The surface that the binder covered on this cyanobacterial serine/threonine protein phosphatase was made largely of strands and their adjoining loops. It offered leucine, isoleucine, valine and tyrosine side chains, interspersed with histidines and charged groups.

Target sequence: MKALPTYLDLGDVWLVHGGIDPHIPLEEQTAQQFCWMRDDFHAIDKPYFKDKLVITGHTITFTFPGVLAGKLVAGQGWLDIDTGAYHPQSGWLTALDLNTETVYQVHRLHHTKRILPLVEAVVKIDPSVVKAKRSRQRVS

The starting minibinder had 64 residues: MKIKKYKINFPDDEYEVTESNGPPIDFPLVQRSKKKQKFVISSEGLSKKELIKLIKEIIKLINQ

Co-folded model of the target and the binder:
């Protein structure tokens, strides 16, 4: 039985579904962390890697506070490109050109298309906003 | 553990798709064979058939 890798290291980019556990060394990470990490990773105060951008999916970007459907989200050393193509409240599929940092988007249901430079397609989110999100979820 | 690759052919070009990230497959890396172009797509929740259709739409958008 063949399994796909849980991350891809492209040198200056680390591709991973969920994220990285910021509390343990890289060599101790497993598929559990790489595939399913969410808020703990998004809340980091500084990049996990000195020389790599972590590109993630899994968490649909409009679920971050104040983010409209179709926007990407950037934090400290990470970029979430999962705009939720399958999700009825979004429908946007995002492709990021790693060489030019150009964002290509197609809406799955409406078939509208757009091309944006990354800086216009992304919303930066402060770690404090992610930490506040976690506190509200735990209180409820 | 093996990386799976497959190709999507267009009349004037060829794209290689590398499947990555664990189950389900949701982070295809797509590389254009004739140019140094690669792009990553977040595909969670899509069937492989629908993903391939949308990758083709992205490629058309890139080439317009």
């Amino acid at each position: 039985m063949k399994a796909l890798p849980t991350y891809l290291d492209l040198g200056d980019v680390w591709l991973v579904h969920g994220g990285i556990d910021p509390h343990i060394p890289l060599e101790e990470q497993t598929a559990q962390q790489f595939c399913w990490m969410r808020d703990d990773f998004h809340a980091i105060d500084k990049p996990y890697f000195k020389d790599k951008l972590v590109i993630t999916g899994h968490t649909i970007t409009f679920t971050f506070p104040g983010v409209l459907a179709g926007k990407l989200v950037a934090g400290q050393g990470w970029l979430d490109i999962d705009t939720g193509a399958y999700h009825p409240q979004s429908g946007w599929l995002t492709a990021l050109d790693l060489n030019t940092e150009t964002v290509y988007q197609v809406h799955r249901l409406h078939h509208t298309k757009r091309i944006l430079p990354l800086v216009e397609a992304v919303v930066k989110i402060d770690p404090s906003v992610v930490k506040a999100k976690r506190s509200r979820q735990r209180v409820s | 553990m093996k990386i799976k690759k497959y190709k999507i052919n267009f009349p004037d070009d060829e794209y290689e798709v590398t499947e990555s990230n664990g189950p389900p497959i949701d982070f295809p890396l797509v590389q254009r064979s004739k140019k140094k172009q690669k792009f990553v797509i977040s595909s969670e929740g899509l069937s492989k058939k629908e993903l391939i259709k949308l990758i083709k739409e992205i490629i058309k958008l890139i080439n317009q």

At the outset, the binder's fourth strand paired its backbone with target L96 and L98, its third strand placed F27 against target V16, I55 and I81, and its helix lay along target L93, Y104 and R108. All structures and outcomes described here came from computational prediction, and none from experiment. Every substitution was made in the binder, and each design was built on and compared with the best design so far.

## Design 1: D26N/V40N/L54F

With D26N/V40N/L54F in place, the binder was predicted to bind worse. N26 lost the aspartate's hydrogen bond to target H17, while F54 kept the leucine's partners. N40 still lay against target L15, I81 and L98, where burying a polar amide may have been costly, although no substitution could be blamed individually.

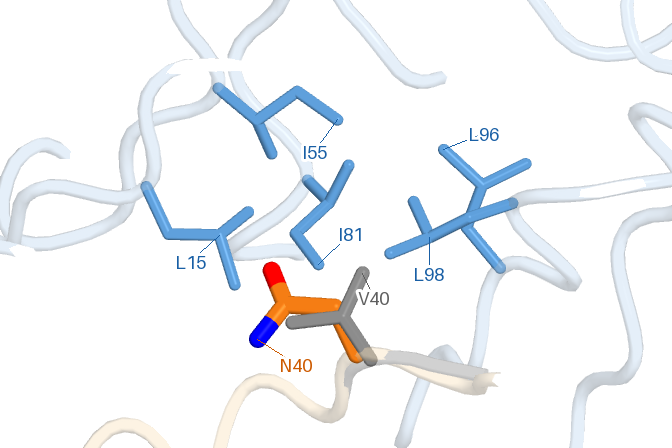
V40N beside target L15, I81 and L98, with the old side chain gray, the new one orange and target residues blue. These views use one predicted model apiece and draw its polar contacts as dashes; some don't hold up in repeat predictions, and the text doesn't count them.

## Design 2: E57S/I62F

E57S/I62F was predicted to make binding weaker. On the binder helix, E57 had grazed target V106 and K113, and serine grazed only K113. F62 rested on target Y104 as isoleucine had. These small differences did not explain the loss.

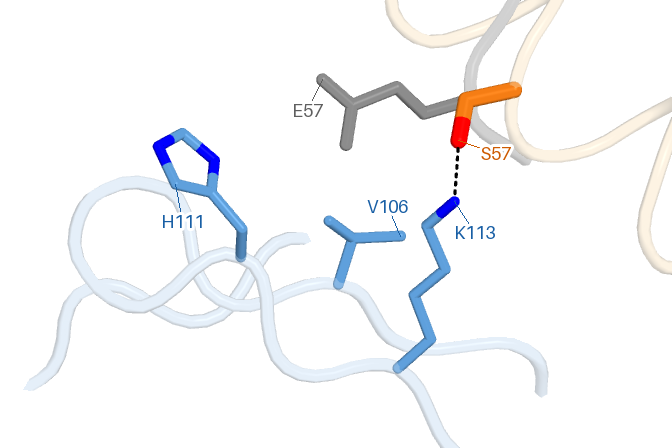
E57S near target V106, H111 and K113.

## Design 3: F39K

Checked in silico, F39K looked like a severe downgrade. The fourth-strand phenylalanine had lain against target D97, but with lysine the binder could no longer be placed reliably. A flexible, charged chain apparently could not replace the ring, even beside an aspartate.

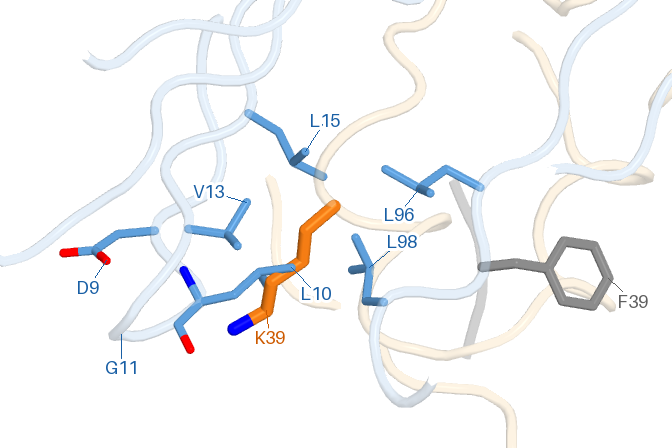
F39K laid onto the earlier design's pose, with target L10, L15, L96 and L98.

## Design 4: I3K/E19D/V40K

Applied to this binder, I3K/E19D/V40K yielded far looser predicted binding, with no dependable model of the complex. Binder I3 had only brushed the target and E19 had no steady partner, whereas V40 had nestled among target L15, I81 and L98. A charge in that nonpolar patch was the likeliest cause, though it was not isolated.

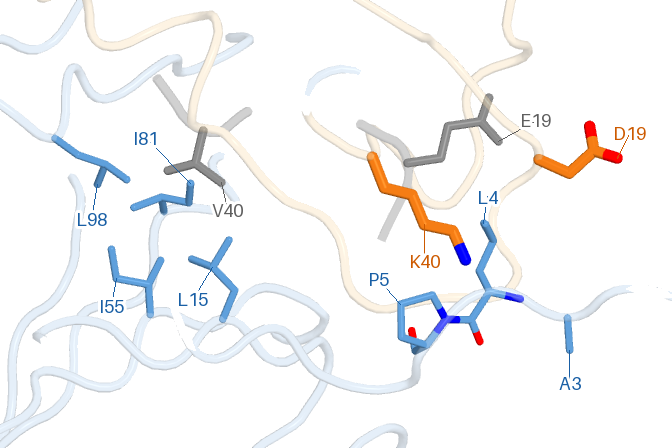
V40K and E19D laid onto the earlier design's pose, with target P5, L15, I81 and L98.

## Design 5: M1V/E44W

Introduced into the best design so far, M1V/E44W produced no net change in modelled binding. Tryptophan removed a negative charge near target D82 and reached target H17, while V1 gave up methionine's packing against target L4 and P5. The effects may have cancelled, or both may have been small.

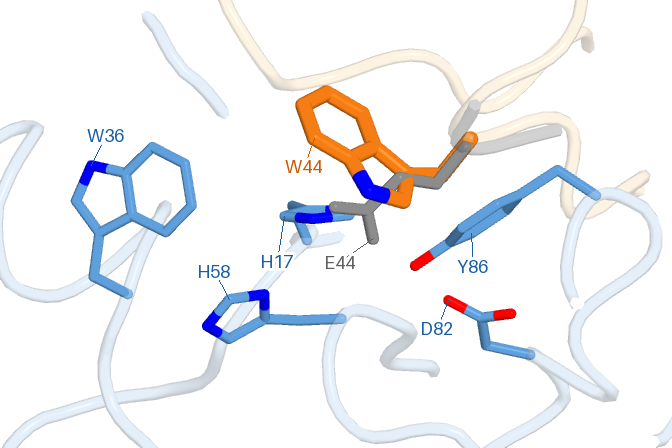
E44W among target H17, H58, D82 and Y86.

## Design 6: I3M/K36L/E44H

With I3M/K36L/E44H, the binder was expected to bind about as well as before. H44 replaced the like-charge pairing with a hydrogen bond to target D82 and leaned on target H58 and Y86. M3 settled against target L8, while L36 lost a backbone hydrogen bond to target N99. The attractive new contacts brought no overall advantage, and the starting design was retained.

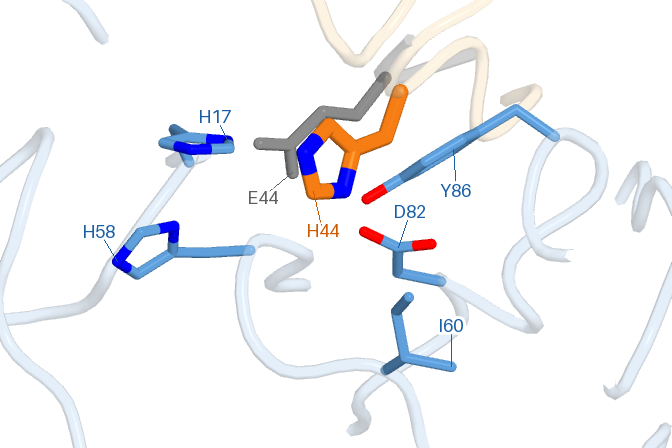
E44H beside target H58, D82 and Y86.

## Design 7: S20Y

S20Y made predicted binding stronger and was carried forward. This second-strand position met target L8 before and after, but an aromatic ring probably covered the leucine better than a small hydroxyl group could. Nearby, the backbone of binder P24 gained a hydrogen bond to target H17, and binder F27 reached target L15.

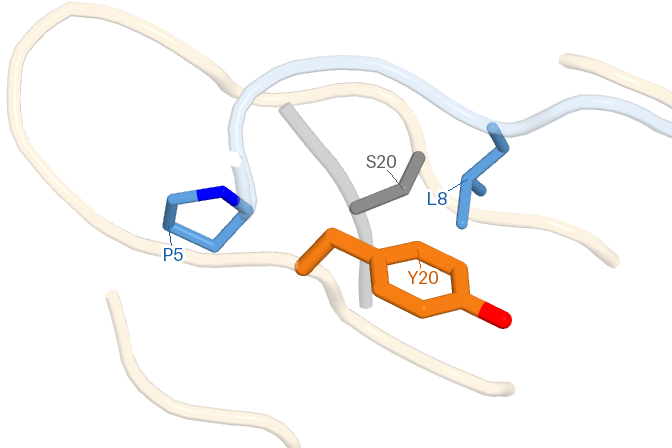
S20Y beside target P5 and L8.

## Design 8: I25V

In silico, I25V looked like a wash. The third-strand isoleucine had rested on target T6, and valine also met target Y7 and L8. Touching more residues was evidently not enough, and isoleucine stayed.

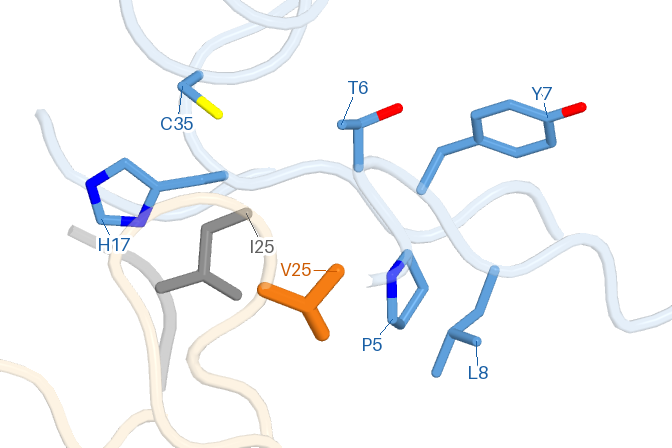
I25V with target T6, Y7 and L8.

## Design 9: K36L

K36L, applied alone, yielded a looser binder in the prediction. Leucine gained a backbone hydrogen bond to target N99, which lysine had only skimmed. However, binder K38 lost its own bond to N99, binder P24 its bond to target H17, and binder F39 its packing on target L96. The cost seemed to lie in these indirect changes.

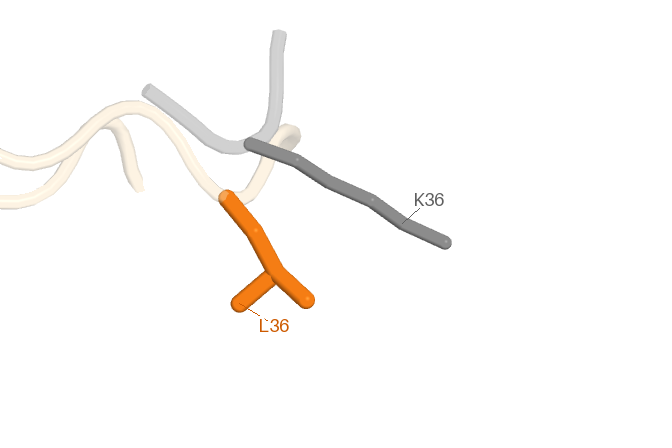
K36L, with no target residue near enough to be drawn.

## Design 10: L54I

Introducing L54I produced no net change in computed binding. This helix position kept its contact with target L93 but left target R108, and binder P24 and I25 also lost contacts. The branched isomer appeared tolerable but was not adopted.

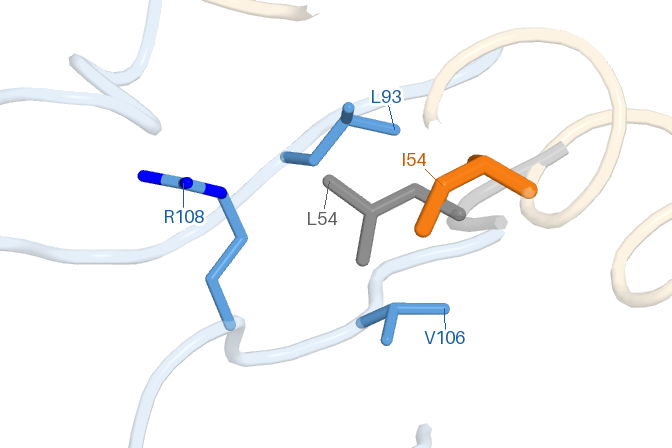
L54I near target L93, V106 and R108.

## Design 11: P23E

With P23E in place, the binder was predicted to bind better, and the substitution was kept. The loop proline had no steady partner, and glutamate merely brushed target C35. Removing proline might have relaxed the loop, but direct contacts did not account for the gain.

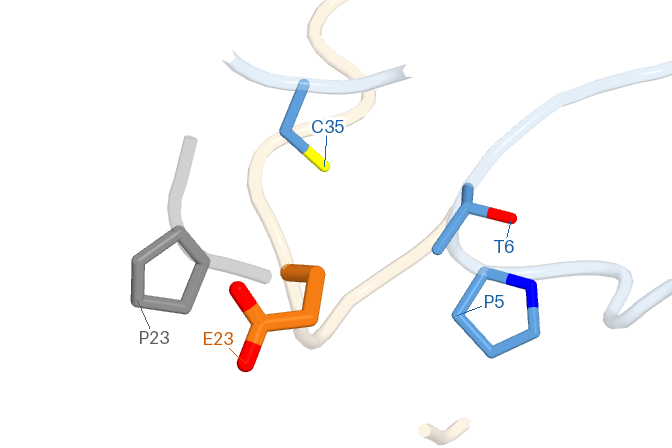
P23E near target P5, T6 and C35, with the old binder laid onto the new pose.

## Design 12: G22F/I25T/F27L

G22F/I25T/F27L made modelled binding stronger, and all three were carried forward. F22 found no steady partner, and T25 abandoned isoleucine's packing on target P5, T6 and Y7. L27 kept target V16, T56 and I81 but released L15 and G57. Meanwhile, binder Y20 spread onto target Y7 and L15, so the benefit may have come from repacking around the substituted positions.

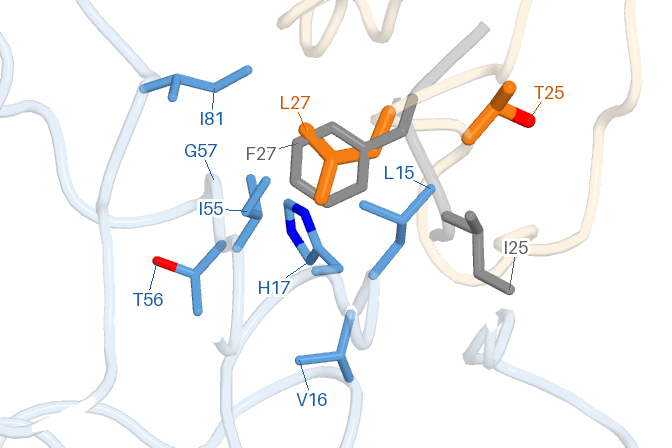
F27L and I25T with target V16, H17, T56 and I81.

## Design 13: Q37N

Checked computationally, Q37N looked like a downgrade. Both amides sat at the margin of target D97 and N99. Asparagine's shorter reach may have mattered, but the contacts offered no clear explanation.

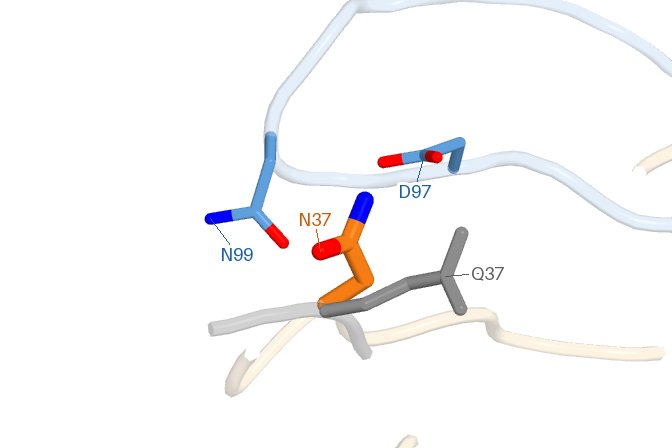
Q37N beside target D97 and N99.

## Design 14: N9K/Q37N/S42L

N9K/Q37N/S42L yielded a binder predicted to hold the target more loosely. On the fourth strand, S42 had touched target I81 and paired its backbone with target T94. Leucine lost that pairing but extended to target L15, I55, T56 and G57. Neither K9 nor N37 had a steady partner, and binder D26 parted from target H17. Since Q37N had been unfavorable alone, it could have masked a benefit from leucine.

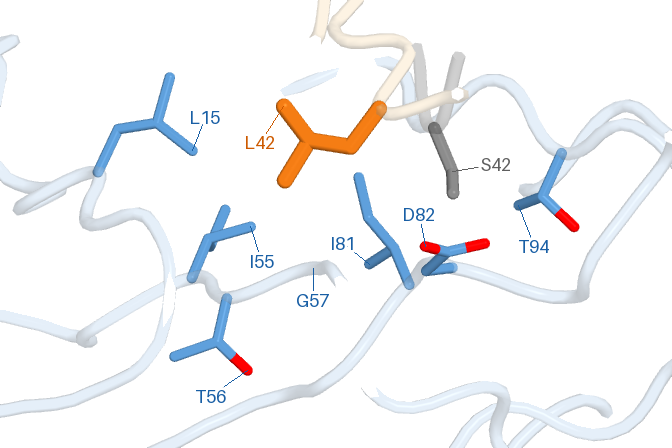
S42L among target L15, I55, I81 and T94.

## Design 15: P28V/S42L

Introduced into the best design so far, P28V/S42L produced a gain in predicted binding, and both substitutions were kept. L42 again traded serine's backbone pairing for broader packing against target L15, I55, T56, G57 and I81. Filling this largely nonpolar site plausibly helped. Binder position 28 had no steady contact either way, though replacing a strand proline could also have contributed.

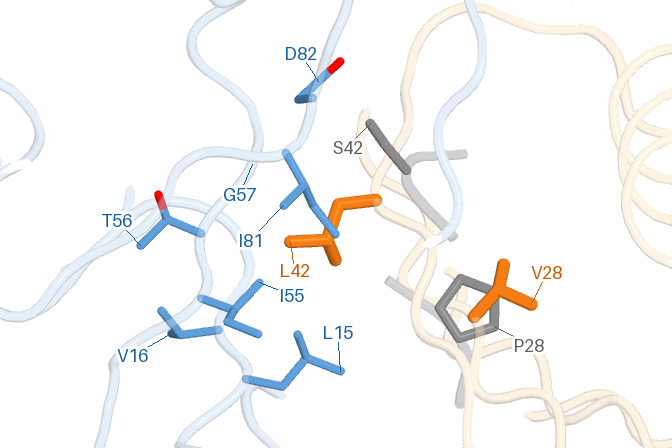
S42L and P28V with target L15, I55, T56 and I81.

## Design 16: F39L

With F39L, the binder was expected to bind worse. Leucine retained the ring's contacts with target L96, D97 and Y104 and even added A95. Together with F39K, this suggested that the position favored phenylalanine's size or flat shape, beyond hydrophobicity alone.

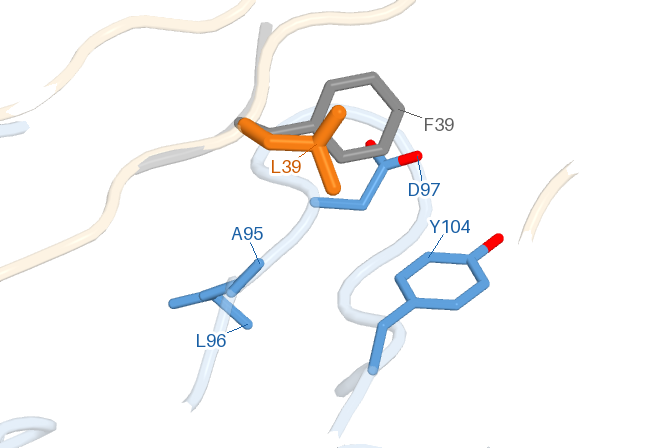
F39L against target A95, L96, D97 and Y104.

## Design 17: F22N/K36E

F22N/K36E made no appreciable difference to predicted binding and was not kept. Binder F22 by now lay against target H17 and C35, and asparagine retained only H17. E36 skimmed target N99 as lysine had, consistent with a peripheral position that tolerated charge reversal.

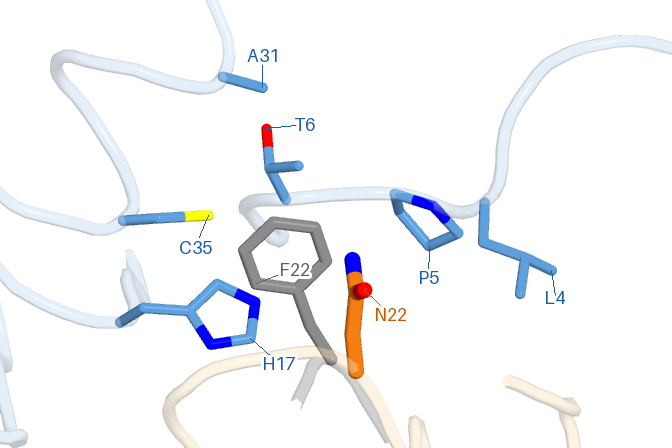
F22N near target H17 and C35.

## Design 18: T25H/V40D/L42F

In silico, T25H/V40D/L42F looked like a downgrade. H25 preserved threonine's hydrogen bond to target H17, while F42 left target L15 and spread to V16, H17 and D82. D40 lost valine's packing on target L98, and binder K38 lost its backbone bonds to target L98 and N99. A carboxylate beside leucines may have loosened the strand pairing, although the bulkier F42 could have shared responsibility.

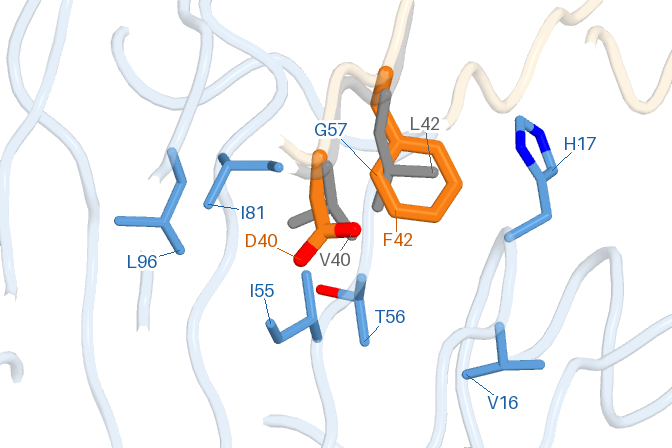
L42F and V40D with target H17, I55, I81 and L96.

## Design 19: Y20K/V40K

Applied to this binder, Y20K/V40K yielded much looser computed binding, and the binder shifted on the target. K20 still met target L8. K40 kept its backbone pairing with target L96 but lost the packing on L15 and L98, and binder K38 again lost its backbone bonds. The result reinforced the suspicion against charge at binder position 40, though removing the favorable tyrosine probably mattered too.

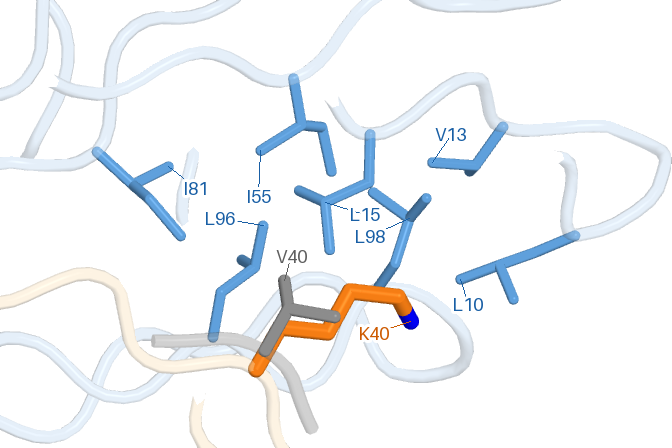
V40K among target L15, I81, L96 and L98.

## What the predictions favored

Design 15 was the best overall, with far better predicted binding than the start and a confidently modelled interface. It carried S20Y/G22F/P23E/I25T/F27L/P28V/S42L.

Final sequence: MKIKKYKINFPDDEYEVTEYNFEPTDLVLVQRSKKKQKFVILSEGLSKKELIKLIKEIIKLINQ

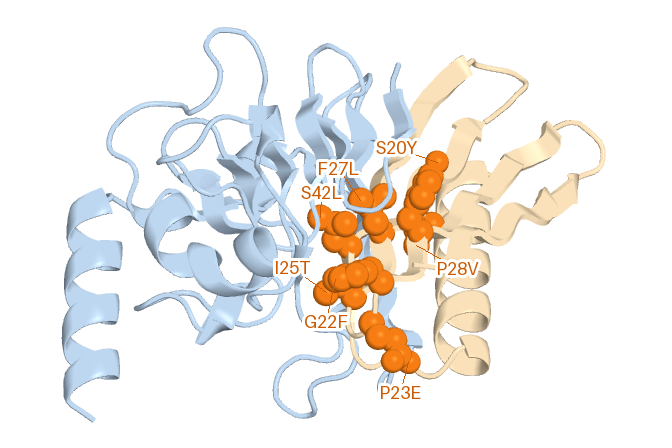
The final complex, with the target pale blue, the binder pale orange and the side chains that differ from the start as orange spheres.

The predictions favored a fourth strand paired with target L96 and L98 and lined with nonpolar side chains: an aromatic F39 against target L96, D97 and Y104, a compact V40 against target L15 and L98, and L42 reaching target I55 and I81. The binder helix extended this cover through I58, L61 and I62, with a salt bridge from E50 to target R108.

Elsewhere in the binder, tyrosine at 20, over target L8, and glutamate in place of proline at 23 each helped alone. F22, T25 and L27, which finally gathered around target H17, were supported only as a group, as were V28 and L42.

The predictions disfavored lysine or leucine at binder position 39, shortening Q37 to asparagine, and K36L on its own. Every design with a polar or charged residue at 40 also fared worse, though always alongside other substitutions. Above all, they favored keeping the paired strand's nonpolar core intact and free of charge, since added contacts alone did not reliably improve predicted binding.